Client: A phenylalanine on one of the target's helices sits amid the site my minibinder covers. The target is a DUF2777 domain-containing protein from Bacillales.

Target sequence: MNRQQRTKLYEFQTRAFTLGTVECINEQWVFFDEETEEASILDEFLHQEIEVLRYKRWKKGVLFENGRIGLADEVISLKNQDSIRMKKHLTFSLERLLDEVNDDAFYQFVTTLNSLQFSIFDCIYCYNHLNFLNDSERKNGVNFIVFDNQECICNVQHHFCYYEKKSDRFEFTLNTGKRLVIEKITPS

Starting binder: MTYQEAFNKIVDYALNGEIDKAKKLAEKAIKSLKEGSDDFESDEPMSDDDIDDIIFIFNLALHLLDQ

Structure prediction before any mutation:
């Protein structure tokens, strides 16, 4: 799996987008986040990719000033109560951790997490011990990752042993008492 | 069911060793996406890129189930 293929998997994840509505208030566009119910100034997202809902479909474009969106073939203006969404990004710690994991272990980690009803974007805490071992040819330790899907909390202990072979063991523990362990060993 | 629920169920089938069921569900989902049929629900509107990404994910699942 290459980087583009990993990106597609991230976009398929539930809760992969920040979704909300926009309103022009006192000549300034405001974004209302549907999940957090927080308001922010839309111009904070200037020049970023966004998607606007038109005719029951998301249209990809780039946010311009004054509530305008540059689509592929045209520039359109936002209207009050338009729905927009933006791709979420993983935290730096989690992204770096996943970049060190090979594709087979990565895929199994993500699909196992999804089978437990969690999204990769549900991460609320990531301790990336592996990142602090950058200059070592032989790396081993434990990373801690916590996910919250707003119904359950899942604690993941990621035991890594990167010598001549890459060994990744993921221990999932839910606050319901459910536990699942996966382990992958890949020749280097 | 939704495409997300179908994906989660494919993973469950695979974890339980029910490989034929997992493959059949993935193939059904791909066919529905390509034909635009109503076999699966959608909780949210999809873009053209969303459809392509979902087809890719189900094809990846089929590839891994063949190993």
């Amino acid at each position: 799996m290459n980087r583009q293929q990993r990106t597609k998997l991230y976009e398929f994840q539930t809760r992969a987008f920040t979704l909300g509505t926009v309103e022009c208030i006192n000549e300034q566009w405001v974004f209302f986040d549907e999940e957090t119910e927080e308001a922010s100034i839309l111009d904070e997202f200037l020049h970023q990719e966004i998607e606007v809902l038109r005719y029951k479909r998301w249209k990809k474009g780039v946010l311009f000033e004054n509530g305008r969106i540059g689509l592929a073939d045209e520039v359109i203006s936002l209207k009050n109560q338009d729905s927009i969404r933006m791709k979420k990004h993983l935290t730096f710690s989690l992204e770096r951790l996943l970049d060190e994991v090979n594709d087979d272990a990565f895929y199994q980690f993500v699909t196992t997490l999804n089978s437990l009803q969690f999204s990769i974007f549900d991460c609320i805490y990531c301790y990336n011990h592996l990142n602090f071992l950058n200059d070592s040819e032989r790396k081993n330790g434990v990373n801690f990752i916590v996910f919250d899907n707003q119904e359950c909390i899942c604690n993941v202990q990621h035991h890594f042993c990167y010598y001549e072979k890459k060994s990744d063991r993921f221990e999932f523990t839910l606050n319901t008492g459910k536990r699942l362990v996966i382990e992958k060993i890949t020749p280097s | 069911m939704t495409y997300q629920e179908a994906f989660n169920k494919i993973v469950d089938y695979a974890l339980n060793g029910e490989i034929d069921k997992a493959k059949k569900l993935a193939e059904k989902a791909i066919k529905s996406l390509k034909e635009g049929s109503d076999d699966f629900e959608s909780d949210e509107p999809m873009s053209d890129d969303d459809i392509d990404d979902i087809i890719f994910i189900f094809n990846l699942a089929l590839h891994l189930l063949d190993q």

Consultant: That is target F12, which meets the binder's first and third helices. Target Y107 lies against the third, and a binder loop runs past target W58. Every structure and binding outcome here comes from computation, not from measurement.

Client: What do K28R and P45E do to the binder?

Consultant: This candidate is more likely to bind, by the model, and becomes the incumbent. In the loop, P45 touches target L53, K56 and W58; E45 instead forms a salt bridge with target K59. The pose shifts, and binder D43 makes a backbone hydrogen bond with W58. Position 28, in helix 2, has no lasting contact either way, so E45 is the likelier cause.

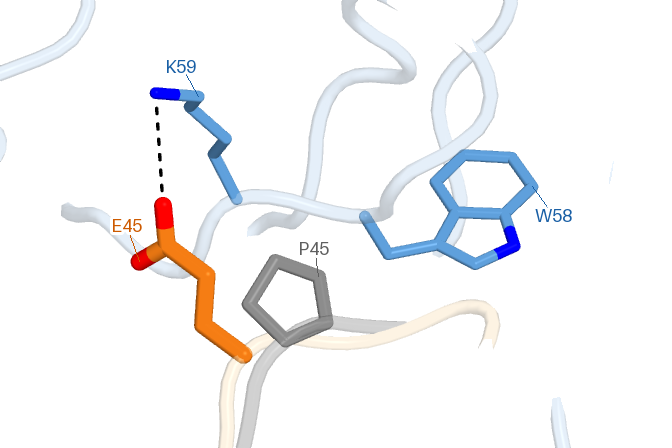
P45E near target W58 and K59, with the old binder overlaid on the new pose, the old side chain gray, the new orange and target residues blue. The close-ups each come from a single predicted structure, whose polar contacts are dashed; the description keeps to bonds found in a majority of the models.

Client: And E45A on that incumbent?

Consultant: The model makes it less likely to bind. Alanine cannot pair with target K59, and no dependable pose emerges, suggesting that the acid helps anchor the loop.

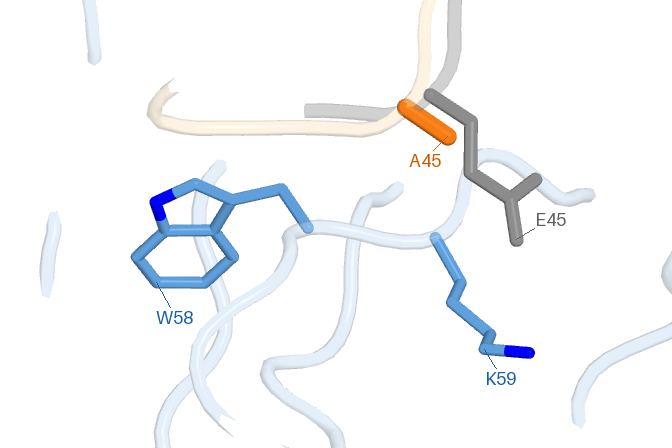
E45A, overlaid on the earlier pose, with target W58 and K59.

Client: What about E44D with I54V?

Consultant: Much less likely to bind, by the model, and its placement is uncertain. In the incumbent, loop residue E44 pairs with target R85, while I54 in helix 3 rests against target K8 and F12. Both substitutions shorten a side chain, so either might fall short of its partners.

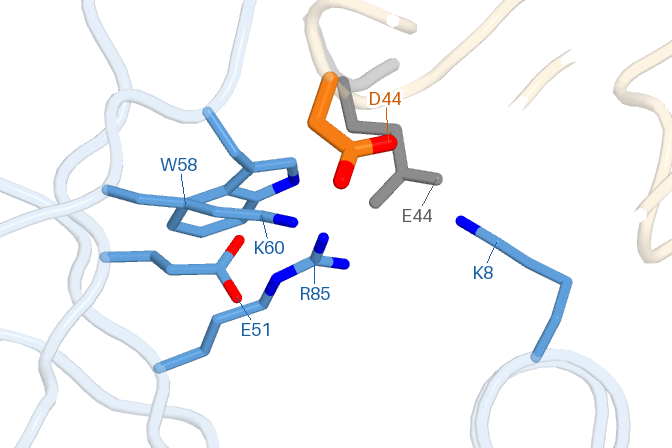
E44D with target K8, E51, W58, K60 and R85.

Client: Q4F and A61Y?

Consultant: The model rates this pair less likely to bind. Q4, in helix 1, hydrogen-bonds to the backbone of target F12 and Q13, which a phenylalanine side chain cannot do. A61 only grazes target Y107, and tyrosine might crowd it. Without a reliable pose, neither explanation is established.

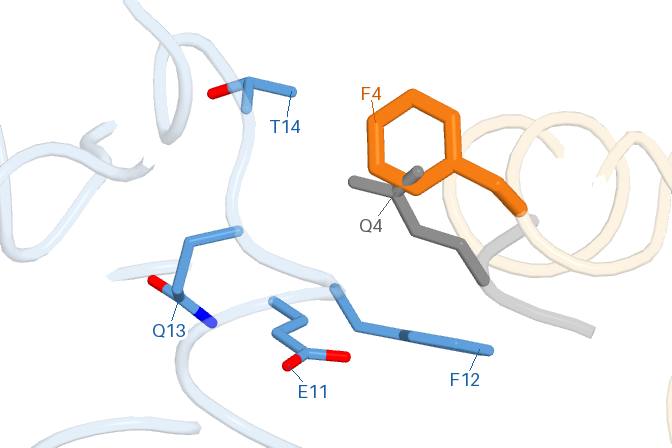
Q4F with target E11, F12, Q13 and T14.

Client: Suppose Q4F comes with L64M.

Consultant: Then the candidate is more likely to bind, by the model, and both substitutions carry forward. F4 trades the hydrogen bonds for packing against target F12, Q13 and T14. Near the end of helix 3, M64 keeps leucine's contact with target Y107 and also reaches D104. The credit cannot be divided, but F4 is evidently acceptable, which casts suspicion on A61Y.

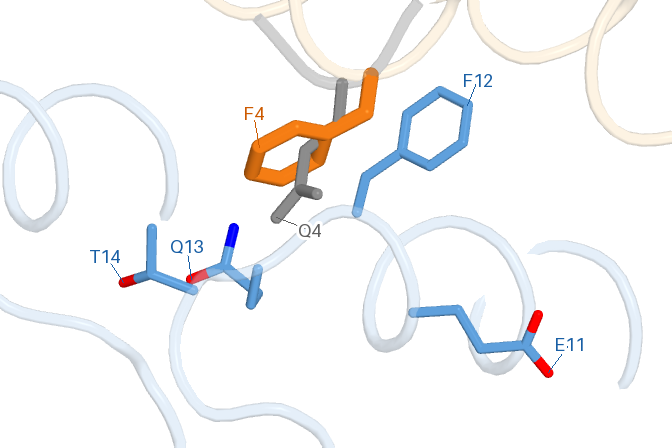
Q4F beside target E11 through T14.

Client: How do F7L and E45G fare?

Consultant: They leave it far less likely to bind, by the model, with no settled pose. F7 in helix 1 lies against target L9, F12 and Y107, and leucine offers less surface. Glycine removes the bridge to target K59 and may loosen the loop. Since E45A alone hurts, F7L need not be responsible.

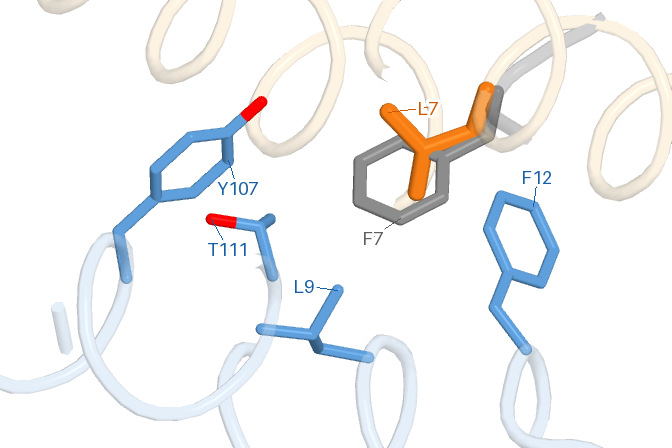
F7L, overlaid on the earlier pose, with target L9, F12, Y107 and T111.

Client: D43I together with D50W?

Consultant: The model finds that much less likely to bind and cannot place it with confidence. Loop residue D43 sits against target W58, and D50 in helix 3 pairs with target K8 and K60. Replacing acids with bulky hydrophobic groups plausibly suits this lysine-rich area poorly.

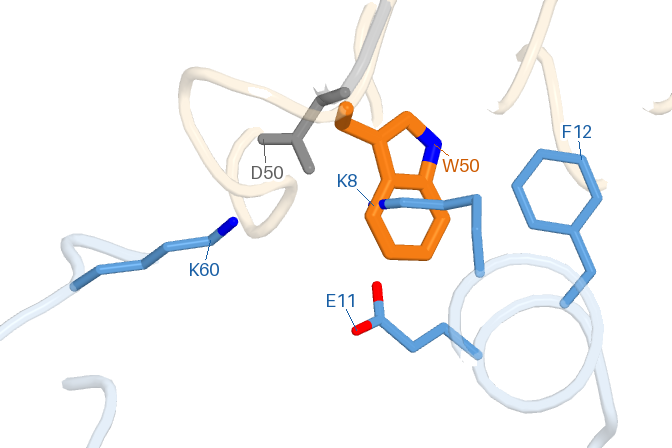
D50W, overlaid on the earlier pose, with target K8, E11, F12 and K60.

Client: What does M64R do alone?

Consultant: It makes the candidate more likely to bind, by the model, giving a new incumbent. Arginine keeps methionine's packing on target Y107 and turns the contact with target D104 into a salt bridge. Its long stem and charged tip seem suited to a ring beside an acid. The pose also shifts, letting binder N8 hydrogen-bond to the backbone of target N114.

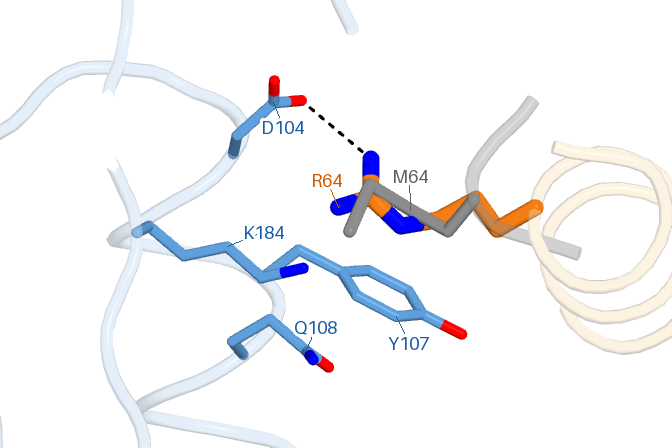
M64R with target D104, Y107, Q108 and K184.

Client: Take F4N with S47Q.

Consultant: By the model, it is far less likely to bind. F4 covers target F12, T14 and N114, whereas N4 offers just a hydrogen bond to the F12 backbone. Loop position 47 has no persistent contact before or after, so lost packing at position 4 is the more plausible cause.

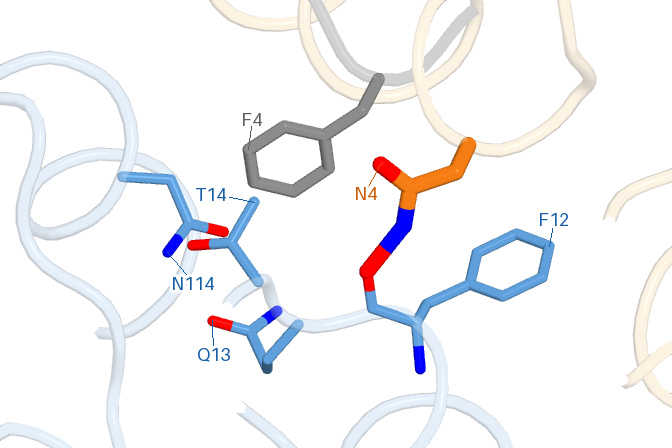
F4N with target F12, Q13, T14 and N114.

Client: And I54Q with L60F?

Consultant: The model considers them much less likely to bind and yields no trustworthy pose. In helix 3, I54 touches target F12, and L60 touches target Q5 and Y107. Glutamine would put a polar group against the F12 ring, while phenylalanine adds bulk; this candidate cannot separate those effects.

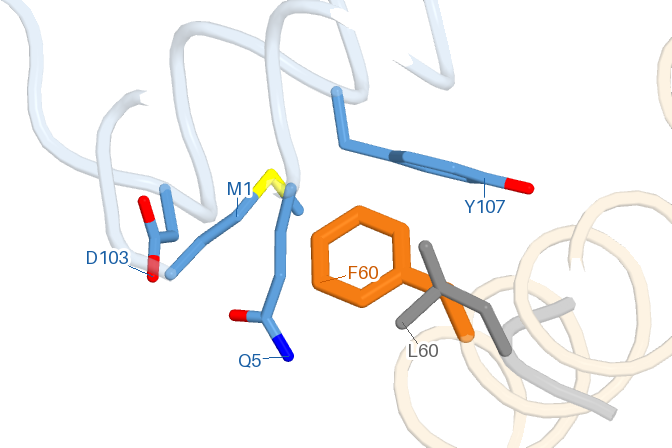
L60F with target M1, Q5, D103 and Y107.

Client: What happens with D53S and L60V?

Consultant: Less likely to bind, by the model. In helix 3, S53 escapes aspartate's closeness to the negative target E11, but swaps a salt bridge with target K8 for a hydrogen bond. V60 still reaches target Q5 and Y107. The lost charge pair may explain it, though valine also favors helices less than leucine does.

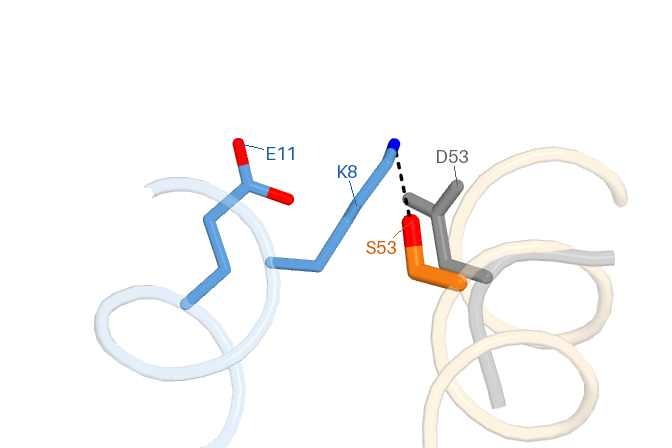
D53S with target K8 and E11.

Client: N8M by itself?

Consultant: That single substitution leaves the binder far less likely to bind, by the model. In helix 1, N8 touches target N114 and S115 and hydrogen-bonds to the N114 backbone. Methionine touches N114 and Q117 but cannot donate that bond, which appears to matter more than extra hydrophobic surface.

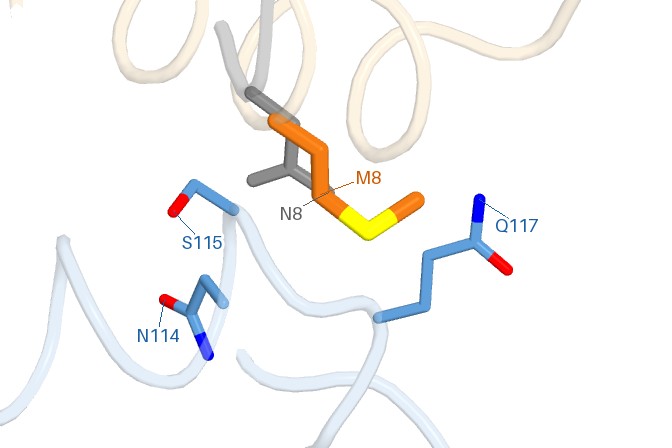
N8M with target N114, S115 and Q117.

Client: How about F4Q and D49K?

Consultant: The model judges this candidate more likely to bind, and it takes over as incumbent. Q4 retains contact with target F12 and T14, though not N114. In helix 3, D49 has no stable partner, while K49 forms a salt bridge with target E11. That pairing is an appealing explanation, but it is not isolated.

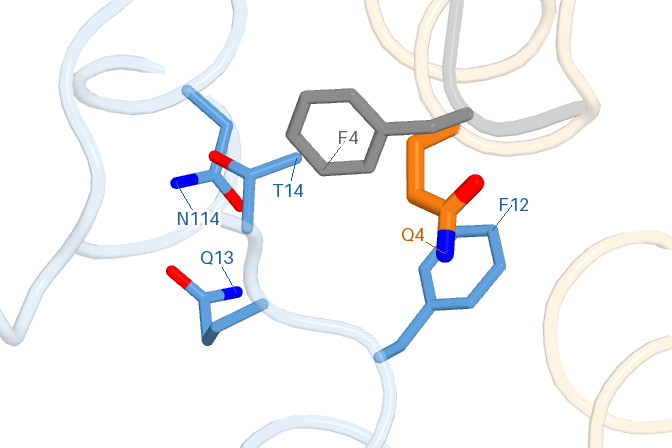
F4Q with target F12, Q13, T14 and N114.

Client: I57F with R64L?

Consultant: Far less likely to bind, by the model, and the pose is unresolved. I57 in helix 3 fits against target K8 and F12, where a rigid ring might be too large. Leucine at 64 also forfeits the bridge to target D104.

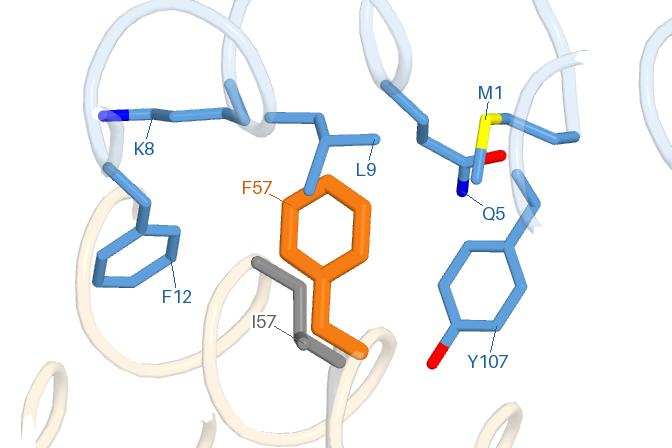
I57F with target M1, Q5, K8, L9, F12 and Y107.

Client: What if L60F comes alone?

Consultant: It is about as likely to bind, by the model, so the incumbent stays. Both side chains rest on target M1 and Y107. This tolerance points to I54Q as the trouble in the earlier pair, although the background has changed since.

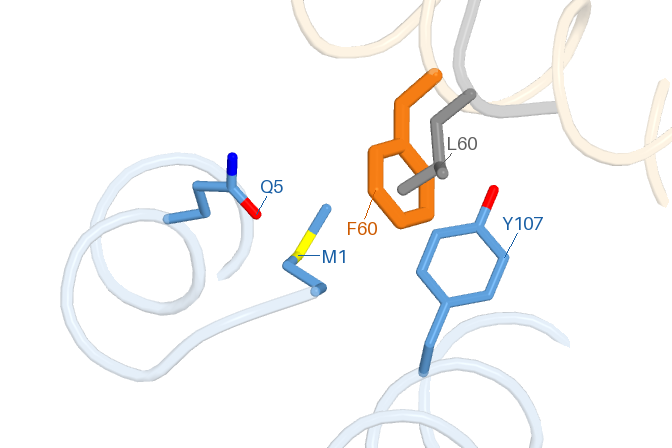
L60F with target M1, Q5 and Y107.

Client: Q4Y plus L15A?

Consultant: The model deems it much less likely to bind. Y4 keeps glutamine's contacts with target F12 and T14. L15 in helix 1 only brushes target T112, S115 and L180; alanine loses those touches, and binder V11 leaves S115. Leucine may support that edge, but such small changes hardly explain so large a drop.

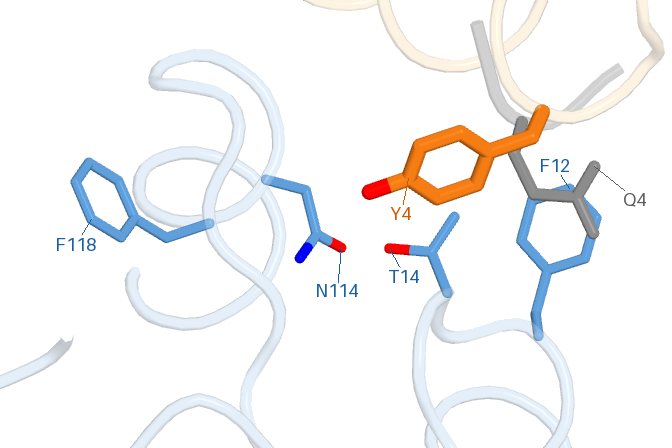
Q4Y with target F12, T14, N114 and F118.

Client: And E45K with L60K?

Consultant: These make it far less likely to bind, by the model, with no convincing pose. E45 now pairs with target R57, which lysine would be expected to repel. K60 would bring a charge to the binder's nonpolar contact with target M1 and Y107. Either could contribute.

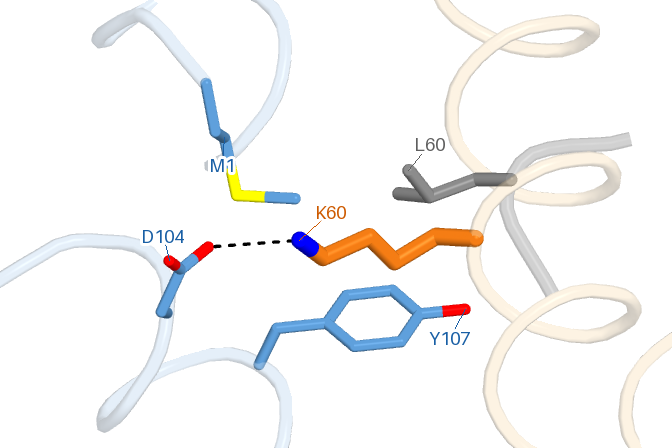
L60K with target M1, D104 and Y107.

Client: What of Q4R and F7S?

Consultant: By the model, it is neither more nor less likely to bind to any clear degree, and the incumbent remains. R4 loses target T14 but touches F12 and hydrogen-bonds to its backbone. S7 keeps F12 and loses target T111. The ring at position 7 looks dispensable here, though arginine may compensate.

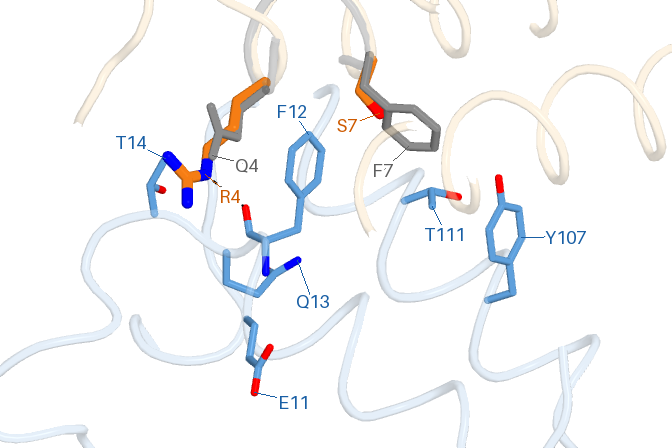
Q4R and F7S with target E11 through T14, Y107 and T111.

Client: Which design comes out best overall?

Consultant: The one carrying K28R, P45E, D49K and L64R, with Q4 restored. By the model, it is far more likely to bind than the start, and its predicted interface is confident.

Final binder: MTYQEAFNKIVDYALNGEIDKAKKLAERAIKSLKEGSDDFESDEEMSDKDIDDIIFIFNLALHRLDQ

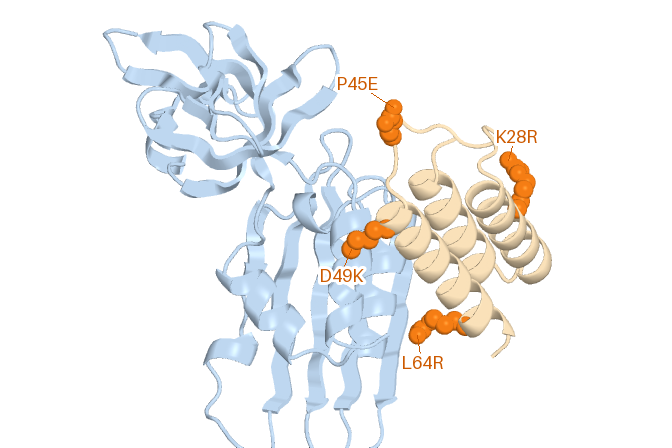
The final complex, with the target pale blue, the binder pale orange and side chains that differ from the start as orange spheres.

Client: So what does this target want from a binder?

Consultant: The predictions favor a packed center bordered by matched polar groups. Binder Y3, Q4, F7, I54 and I57 surround target F12, V11 meets target T111 and S115, and leucine or phenylalanine at 60 covers target Y107. Position 4 accepts glutamine, phenylalanine or arginine in the combinations tried.

Single substitutions give the firmest support to an acid at binder position 45, near target R57 and K59; asparagine at 8, for the target N114 backbone; and arginine at 64, for target D104 and Y107. Paired substitutions also suggest keeping binder E44 for target R85, K49 for target E11, and D53 for target K8.

The predictions argue against removing the acid at 45 or trading N8's hydrogen bond for hydrophobic bulk. More tentatively, avoid shortening or polarizing I54, enlarging I57 or A61, trimming L15, replacing D43 and D50 with hydrophobic residues, or placing asparagine at 4 or lysine at 60.